The target, a DUF302 domain-containing protein, poses a problem of mixed chemistry. Its largely helical site sets leucines, alanines and prolines beside charged and polar side chains, so a binder must cover nonpolar surface without stranding groups that need water or a partner.

Target sequence: MSVMNRAVAGSLMMLACSAVAEGTPGQETRTVESAYAYQETRQRIISTAEQKGVTLFAEFDHARAAREHHLAMPPTTVLVLGNPLAGTPLMLARPALALDLPLRVLIAQDERGKTQVSYHPAESLKRSAGADERQVAALRPLERLIEAAIR

Starting minibinder, 91 residues: SENYEEAEDALLYLVDLNFEQGARALREHYGDKGAEKLIKSLKKDAEKLKKYIKKEVKRLKGKKSDDDIDWMLFGKMSYFFEEEFKKKYLN

Folding the sequences together gives this model.
């Protein structure tokens, strides 16, 4: 089954909905497949962030939380990463950015057992928070760092 | 490469923003009147840092990637606003 068949089916039924979806604020997701298994992917992202002085503010390990309640799910975690010397001044300049900063990075297995790394790109903040190009450009290096770590 | 100008502009912008945050910290610490001369001095330091950034981007363009230049100069800015700022202004 080809990607063209999915796009055509979506476009025919959802052309009006697809146009509306492109105008929808906020929650665009970029997903990159890791070259590594889940635990190594997580470790590589954390290590590269530490090497560059990026703070790991929090981790939400959803699979562990599920197990604590006797529920099962594939390995799934969210890392909350940022640098206060970029994030704090940006939030002072545009307070709405505080809803989306620091960057949340999802690490999860897909249905094939491959590890996917996902985040909401800084570019989407132009629509969701009114960020300007300079504000977005200040946030892009972290995204590139994360993607480089998993190649 | 294509991202050198973007990296430079973003870094210069972050210096200006960190200057504003530093000025806020000085007013909070010393009061508005007490911080006045220190803020002027901090502004001069921020302008020197921006000149340094422009010079280094020009010097390293084509010799290092835009990402390498970005992280190196972000580190320099971070060191100034965390370590040198505290030593010079808040000791």

The binder meets the site with helices 1 and 3, and each variant mutates the running best, initially this starting design. All structures and binding outcomes here are computed, and none has been checked by experiment.

## Variant 1: D70W

Does the D70W variant bind the target more tightly than the running best? Yes, it is predicted to bind far more tightly. On helix 3, the aspartate rests against target P141, while the tryptophan covers both P141 and A138. A broad ring probably suits this nonpolar patch better than a carboxylate, which is costly to take out of water. D70W is carried forward.

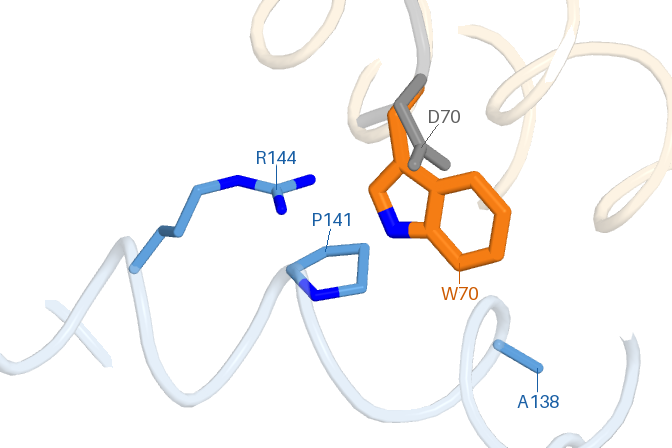
D70W is shown with the old side chain in gray, the new one in orange, and target A138, P141 and R144 in blue. Only one of the repeated predictions is pictured each time, with dashes for its possible hydrogen bonds; the description keeps to bonds found in a majority of the models.

## Variant 2: D66Q + E82T

If D66Q + E82T is made, does binding suffer? No, predicted binding improves. On helix 3, D66 has no lasting target contact, whereas Q66 grazes target R144. Binder T82 lies against target L85, as the glutamate does. Shedding a charge beside that leucine may help, but neither mutation is tested alone. Both are kept.

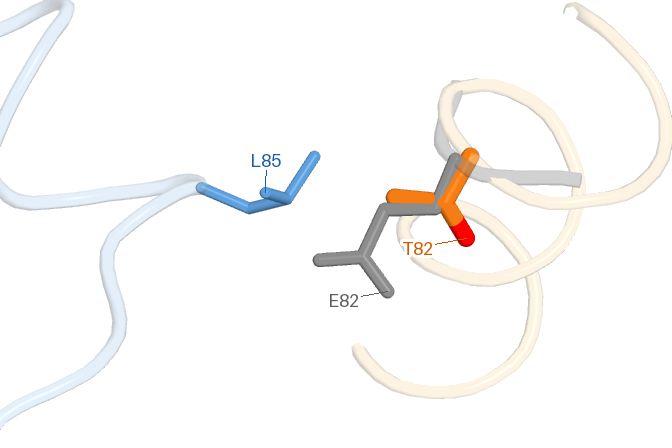
E82T is shown beside target L85.

## Variant 3: A10W + W70Y

Would A10W + W70Y beat the running best? Probably not; it is predicted to fall far short. On helix 1, A10 sits against target A137 and A138, while W10 meets L90, R134 and A138. Binder Y70 keeps target P141 but gives up A138, and binder Y13 and L14 lose target Q135 and A138, respectively. Bulk at position 10 may displace these neighbours, though the smaller ring at 70 could also matter.

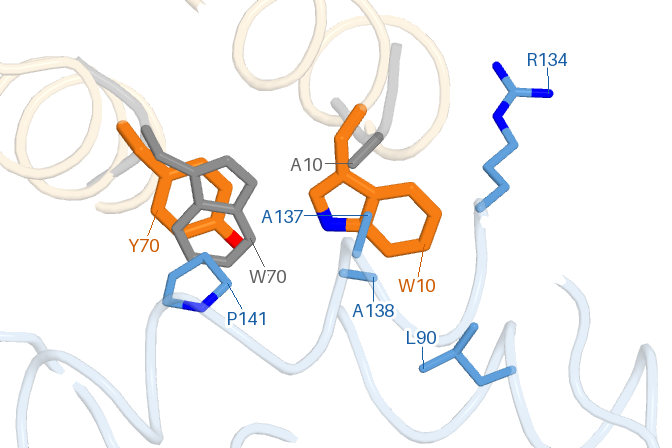
A10W + W70Y is shown with target L90, R134, A137, A138 and P141.

## Variant 4: D67S + W70K

Does D67S + W70K improve, impair or maintain binding? It likely impairs binding severely. The mutations remove binder D67's salt bridge to target R144 and the ring covering target A138 and P141. Lysine might also be repelled by nearby target arginines, but the variant cannot be placed reliably, so its contacts are unknown.

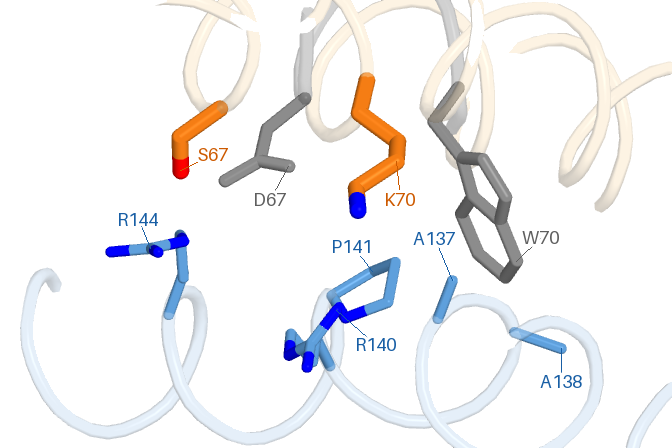
D67S + W70K is shown with target A138, R140, P141 and R144.

## Variant 5: A10I + W71K

Is A10I + W71K beneficial, detrimental or neutral? Strongly detrimental, by prediction. Binder W71, on helix 3, nestles among target K52, V54, P141, L142 and L145. Lysine would bring charge to this mostly nonpolar pocket, and isoleucine may crowd target A137 and A138. With no dependable model of the new complex, both explanations remain tentative.

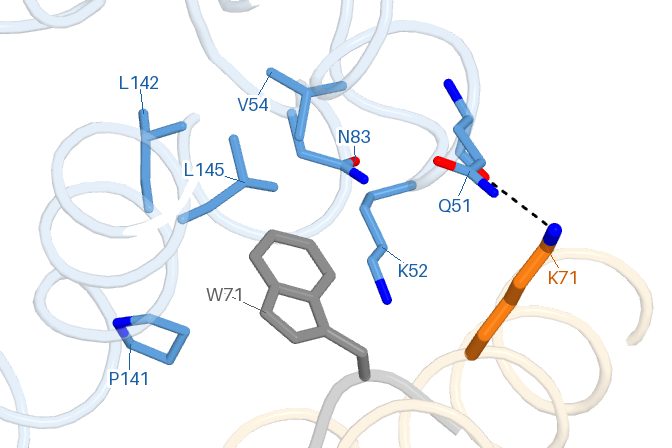
W71K is shown with target K52, V54, P141, L142 and L145.

## Variant 6: F74M

Is the F74M variant a stronger binder than the running best? No, it is predicted to be about equivalent. On helix 3, the phenylalanine lies across target N83, L85 and A86, while methionine only skims N83 and L85. Binder L17 gains target A93 as binder T82 loses target L85, so the shifts may offset one another. F74 stays.

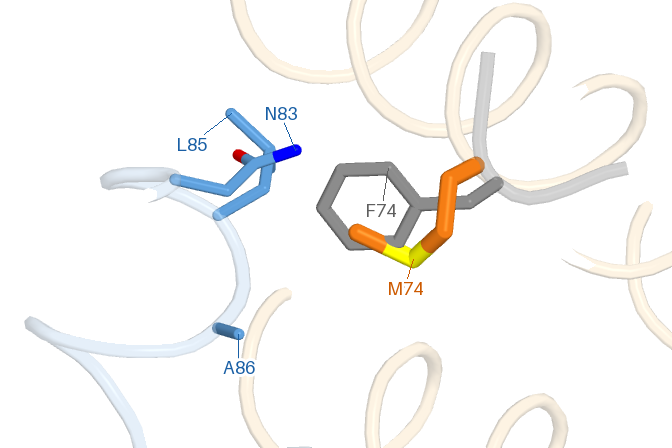
F74M is shown with target N83, L85 and A86.

## Variant 7: D67T + F81I

Does D67T + F81I bind more tightly than the running best? No, modelled binding is weaker. Binder T67 still touches target R144 but cannot form the salt bridge, and binder W70 slips off target A138. Binder I81 engages target L85 more than F81 does, and other gains include a hydrogen bond from binder W71 to the backbone of target P141. The losses plausibly outweigh these additions.

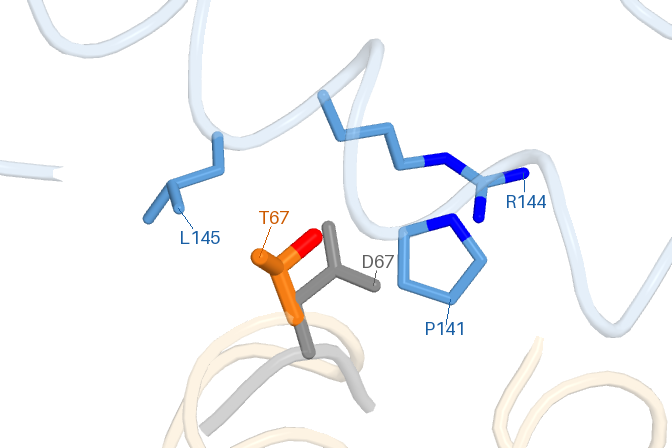
D67T is shown with target P141, R144 and L145.

## Variant 8: Y13E + Q66R

If Y13E + Q66R is made, does binding suffer? Yes, it is expected to suffer greatly. On helix 1, Y13 lies along target R134 and Q135 and hydrogen-bonds to Q135. Glutamate gains a salt bridge to R134 but abandons Q135. Meanwhile binder R66 brings positive charge near target R144, which no longer rests against binder D67. Ring loss and repulsion may both contribute.

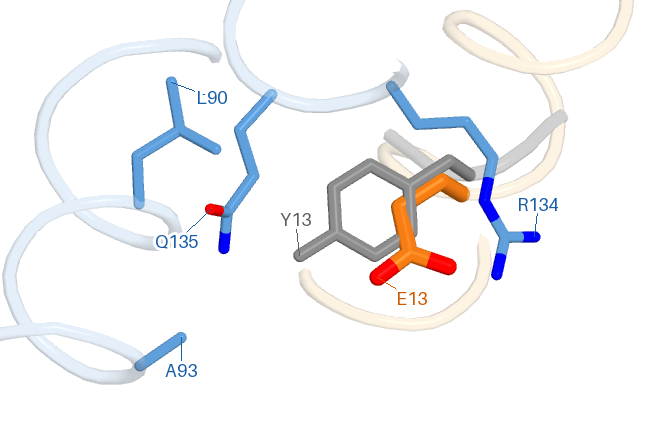
Y13E is shown with target L90, A93, R134 and Q135.

## Variant 9: L14D

Would L14D beat the running best? Probably not; predicted binding is far weaker. On helix 1, the leucine touches target A86 and A138, linking the two helical stretches of the site. Aspartate hardly reaches A138. A short, charged side chain probably leaves this nonpolar surface uncovered while being poorly hydrated itself.

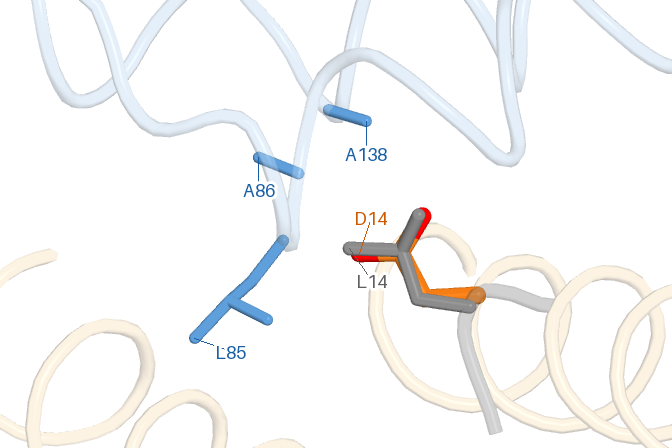
L14D is shown with target L85, A86 and A138.

## Variant 10: L14V + W70Q

Does L14V + W70Q improve, impair or maintain binding? It likely impairs binding by a wide margin. Binder V14 contacts target L85 in place of A86 and A138. Binder Q70 only brushes target A137, P141 and R144, where tryptophan covers A138 and P141. Both smaller side chains thus withdraw from target A138, which may explain the drop.

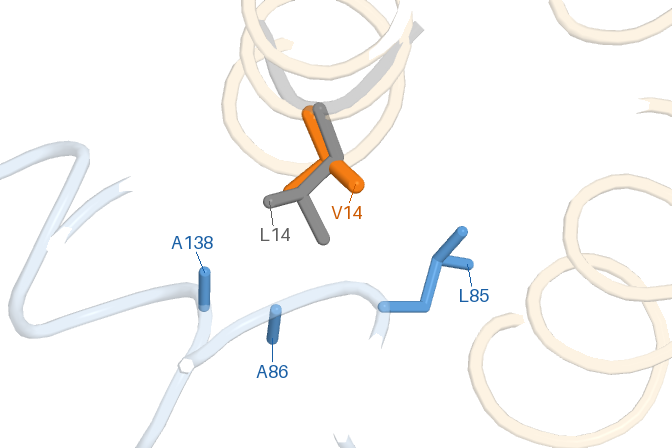
L14V is shown with target L85, A86 and A138.

## Variant 11: L14F + M77S

Is L14F + M77S beneficial, detrimental or neutral? It is predicted to be detrimental. Binder F14 keeps target A86 and A138 and adds L90, while S77 on helix 3 loses methionine's faint touch on target L85. Binder N18 loses its hydrogen bond to the target L85 backbone, and binder F74 and T82 lose target N83 and L85, respectively. The ring may nudge its neighbours away, although M77S could share the blame.

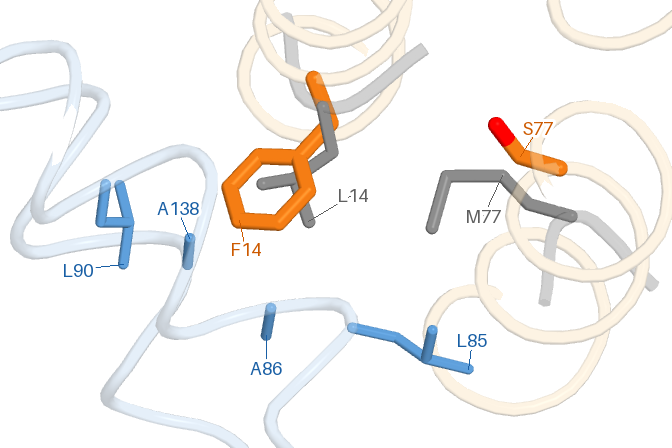
L14F + M77S is shown with target L85, A86, L90 and A138.

## Variant 12: Q21F + W71V

Is Q21F + W71V a stronger binder than the running best? No, it is computed to be much weaker. On helix 1, F21 settles against target T88 and L92, where glutamine only grazes P89 and L92. Binder V71, however, keeps just target K52, losing V54, P141, L142 and L145. The vacated pocket is the likelier cause.

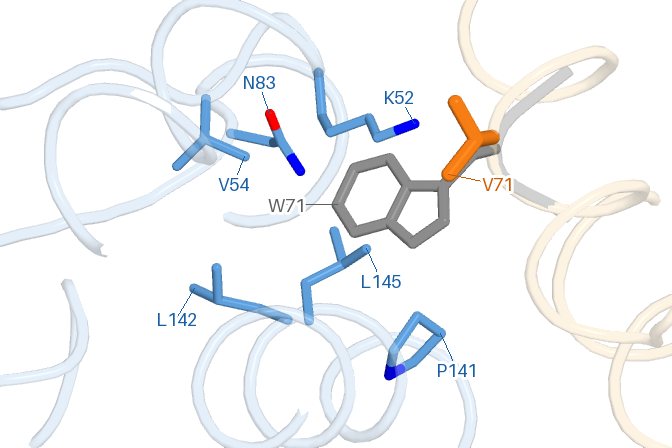
W71V is shown with target K52, V54, P141, L142 and L145.

## Variant 13: Y13D + S78I

Does Y13D + S78I bind more tightly than the running best? No, predicted binding is far weaker. Like glutamate, binder D13 forms a salt bridge to target R134 but loses Q135. On helix 3, S78 touches target L85, whereas I78 meets G53 and N83. Binder L14 also loses target A138, and contacts around target L85 are reshuffled. An acid again seems a poor substitute for the ring, though neither acid is tested alone.

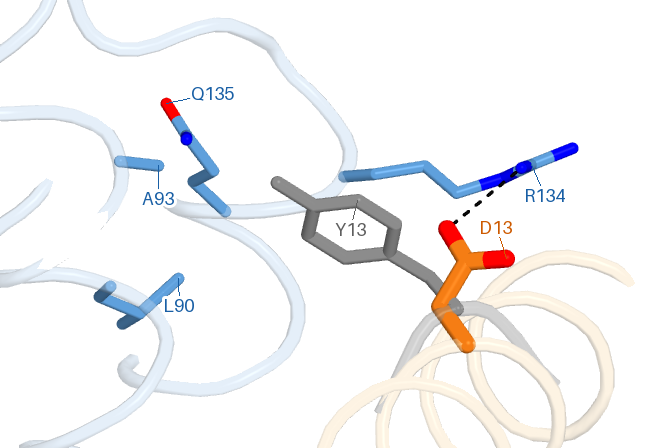
Y13D is shown with target L90, A93, R134 and Q135.

## Variant 14: Y13F

If Y13F is made, does binding suffer? No, it is expected to hold steady. Phenylalanine still lies along target R134 and Q135 but lacks the hydrogen bond to Q135. This suggests that the ring does most of the work and the hydroxyl adds little. The running best keeps Y13.

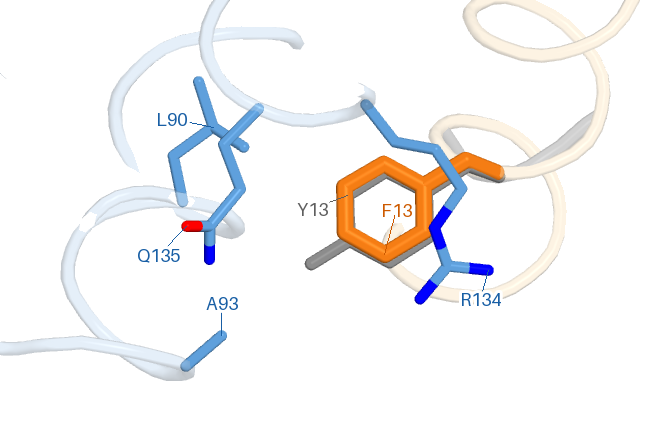
Y13F is shown with target L90, A93, R134 and Q135.

## Variant 15: Q21V + S78E

Would Q21V + S78E beat the running best? Most likely, yes; predicted binding improves. Binder V21 sits against target T88 and P89, replacing glutamine's glancing contacts. Binder E78 keeps serine's contact with target L85 and adds a hydrogen bond to N83. Binder L14, L17 and N18 gain target L90, A93 and P89, respectively. A snugger helix 1 and the new bond may both help, and both mutations are carried forward.

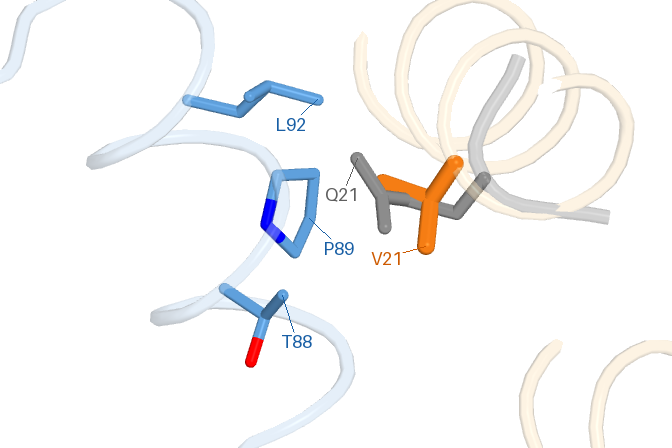
Q21V is shown with target T88, P89 and L92.

## Variant 16: A10L + E78S

Does A10L + E78S improve, impair or maintain binding? It likely impairs binding sharply. Binder L10 keeps target A137 but loses A138, and S78 gives up the hydrogen bond to target N83. Binder E6 moves away from target E133 and A137 and loses its salt bridge to R140. Leucine may wedge this end of helix 1 outward, in keeping with the other variants that enlarge A10, but E78S may contribute too.

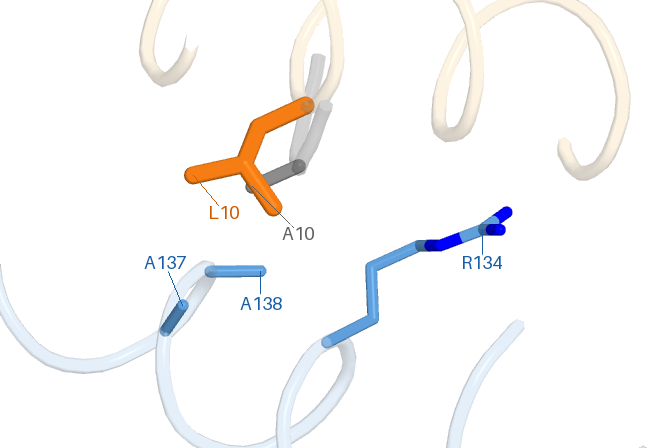
A10L is shown with target R134, A137 and A138.

## Variant 17: F81T

Is F81T a stronger binder than the running best? No, it is predicted to be weaker. On helix 3, threonine meets target L85 more fully than phenylalanine does, and binder M77 also gains L85. Yet binder V21 loses target T88, binder T82 loses L85, and the hydrogen bond from binder E78 to target N83 disappears. F81 may help position its neighbours, which would also fit the variant containing F81I.

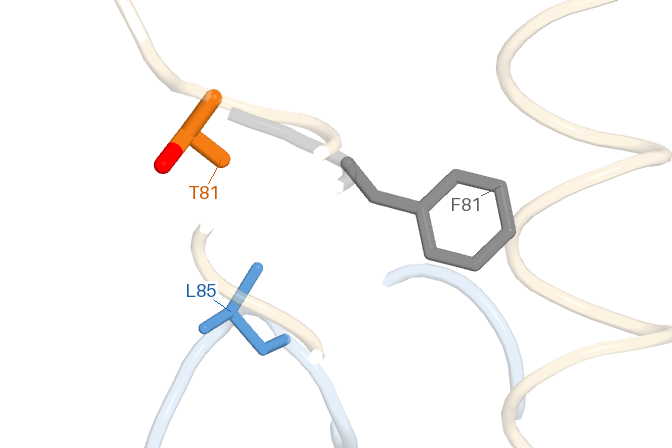
F81T is shown beside target L85, with the old binder laid onto the new pose.

## What the predictions favor

The overall best design carries Q21V + D66Q + D70W + S78E + E82T and is predicted to bind far better than the start, with a confidently modelled interface.

Final sequence: SENYEEAEDALLYLVDLNFEVGARALREHYGDKGAEKLIKSLKKDAEKLKKYIKKEVKRLKGKKSQDDIWWMLFGKMEYFFTEEFKKKYLN

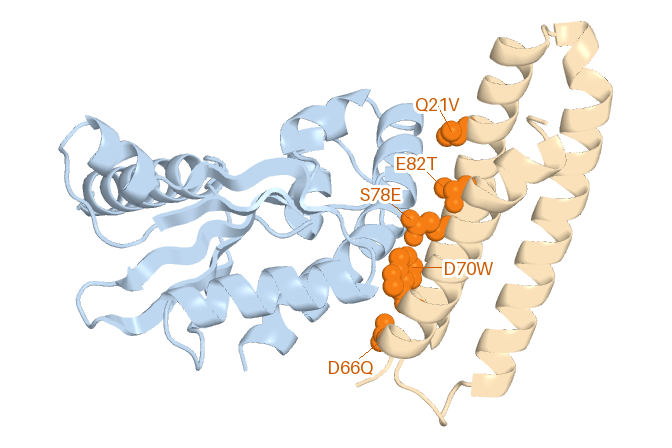
The whole final complex is shown with the target in pale blue, the binder in pale orange, and side chains that differ from the start as orange spheres.

On binder helix 3, the predictions favor tryptophan at 70, over target A138 and P141, and at 71, in the pocket lined by target V54, L142 and L145. The evidence is most direct for 70, where the mutation is made alone. Around this core, they favor binder D67 paired with target R144 and phenylalanine at 81, apparently as a support. Binder Q66 with T82, and E78 with V21, are supported only as pairs. Position 74 accepts phenylalanine or methionine.

On binder helix 1, they favor a small alanine at 10 against target A137 and A138, an aromatic ring at 13 along target R134 and Q135, and leucine at 14. Binder L17 and V21 cover the surface around target P89, while binder E6 and N18, never varied here, supply salt bridges and a hydrogen bond to the target backbone.

The predictions argue against an acid at binder position 14 and, from combined mutations, against bulk at 10, acids at 13, smaller or charged replacements for either tryptophan, and loss of the acid at 67. Overall, they favor closely fitted nonpolar side chains at the centre of the site, with polar partners that add to this cover without displacing it.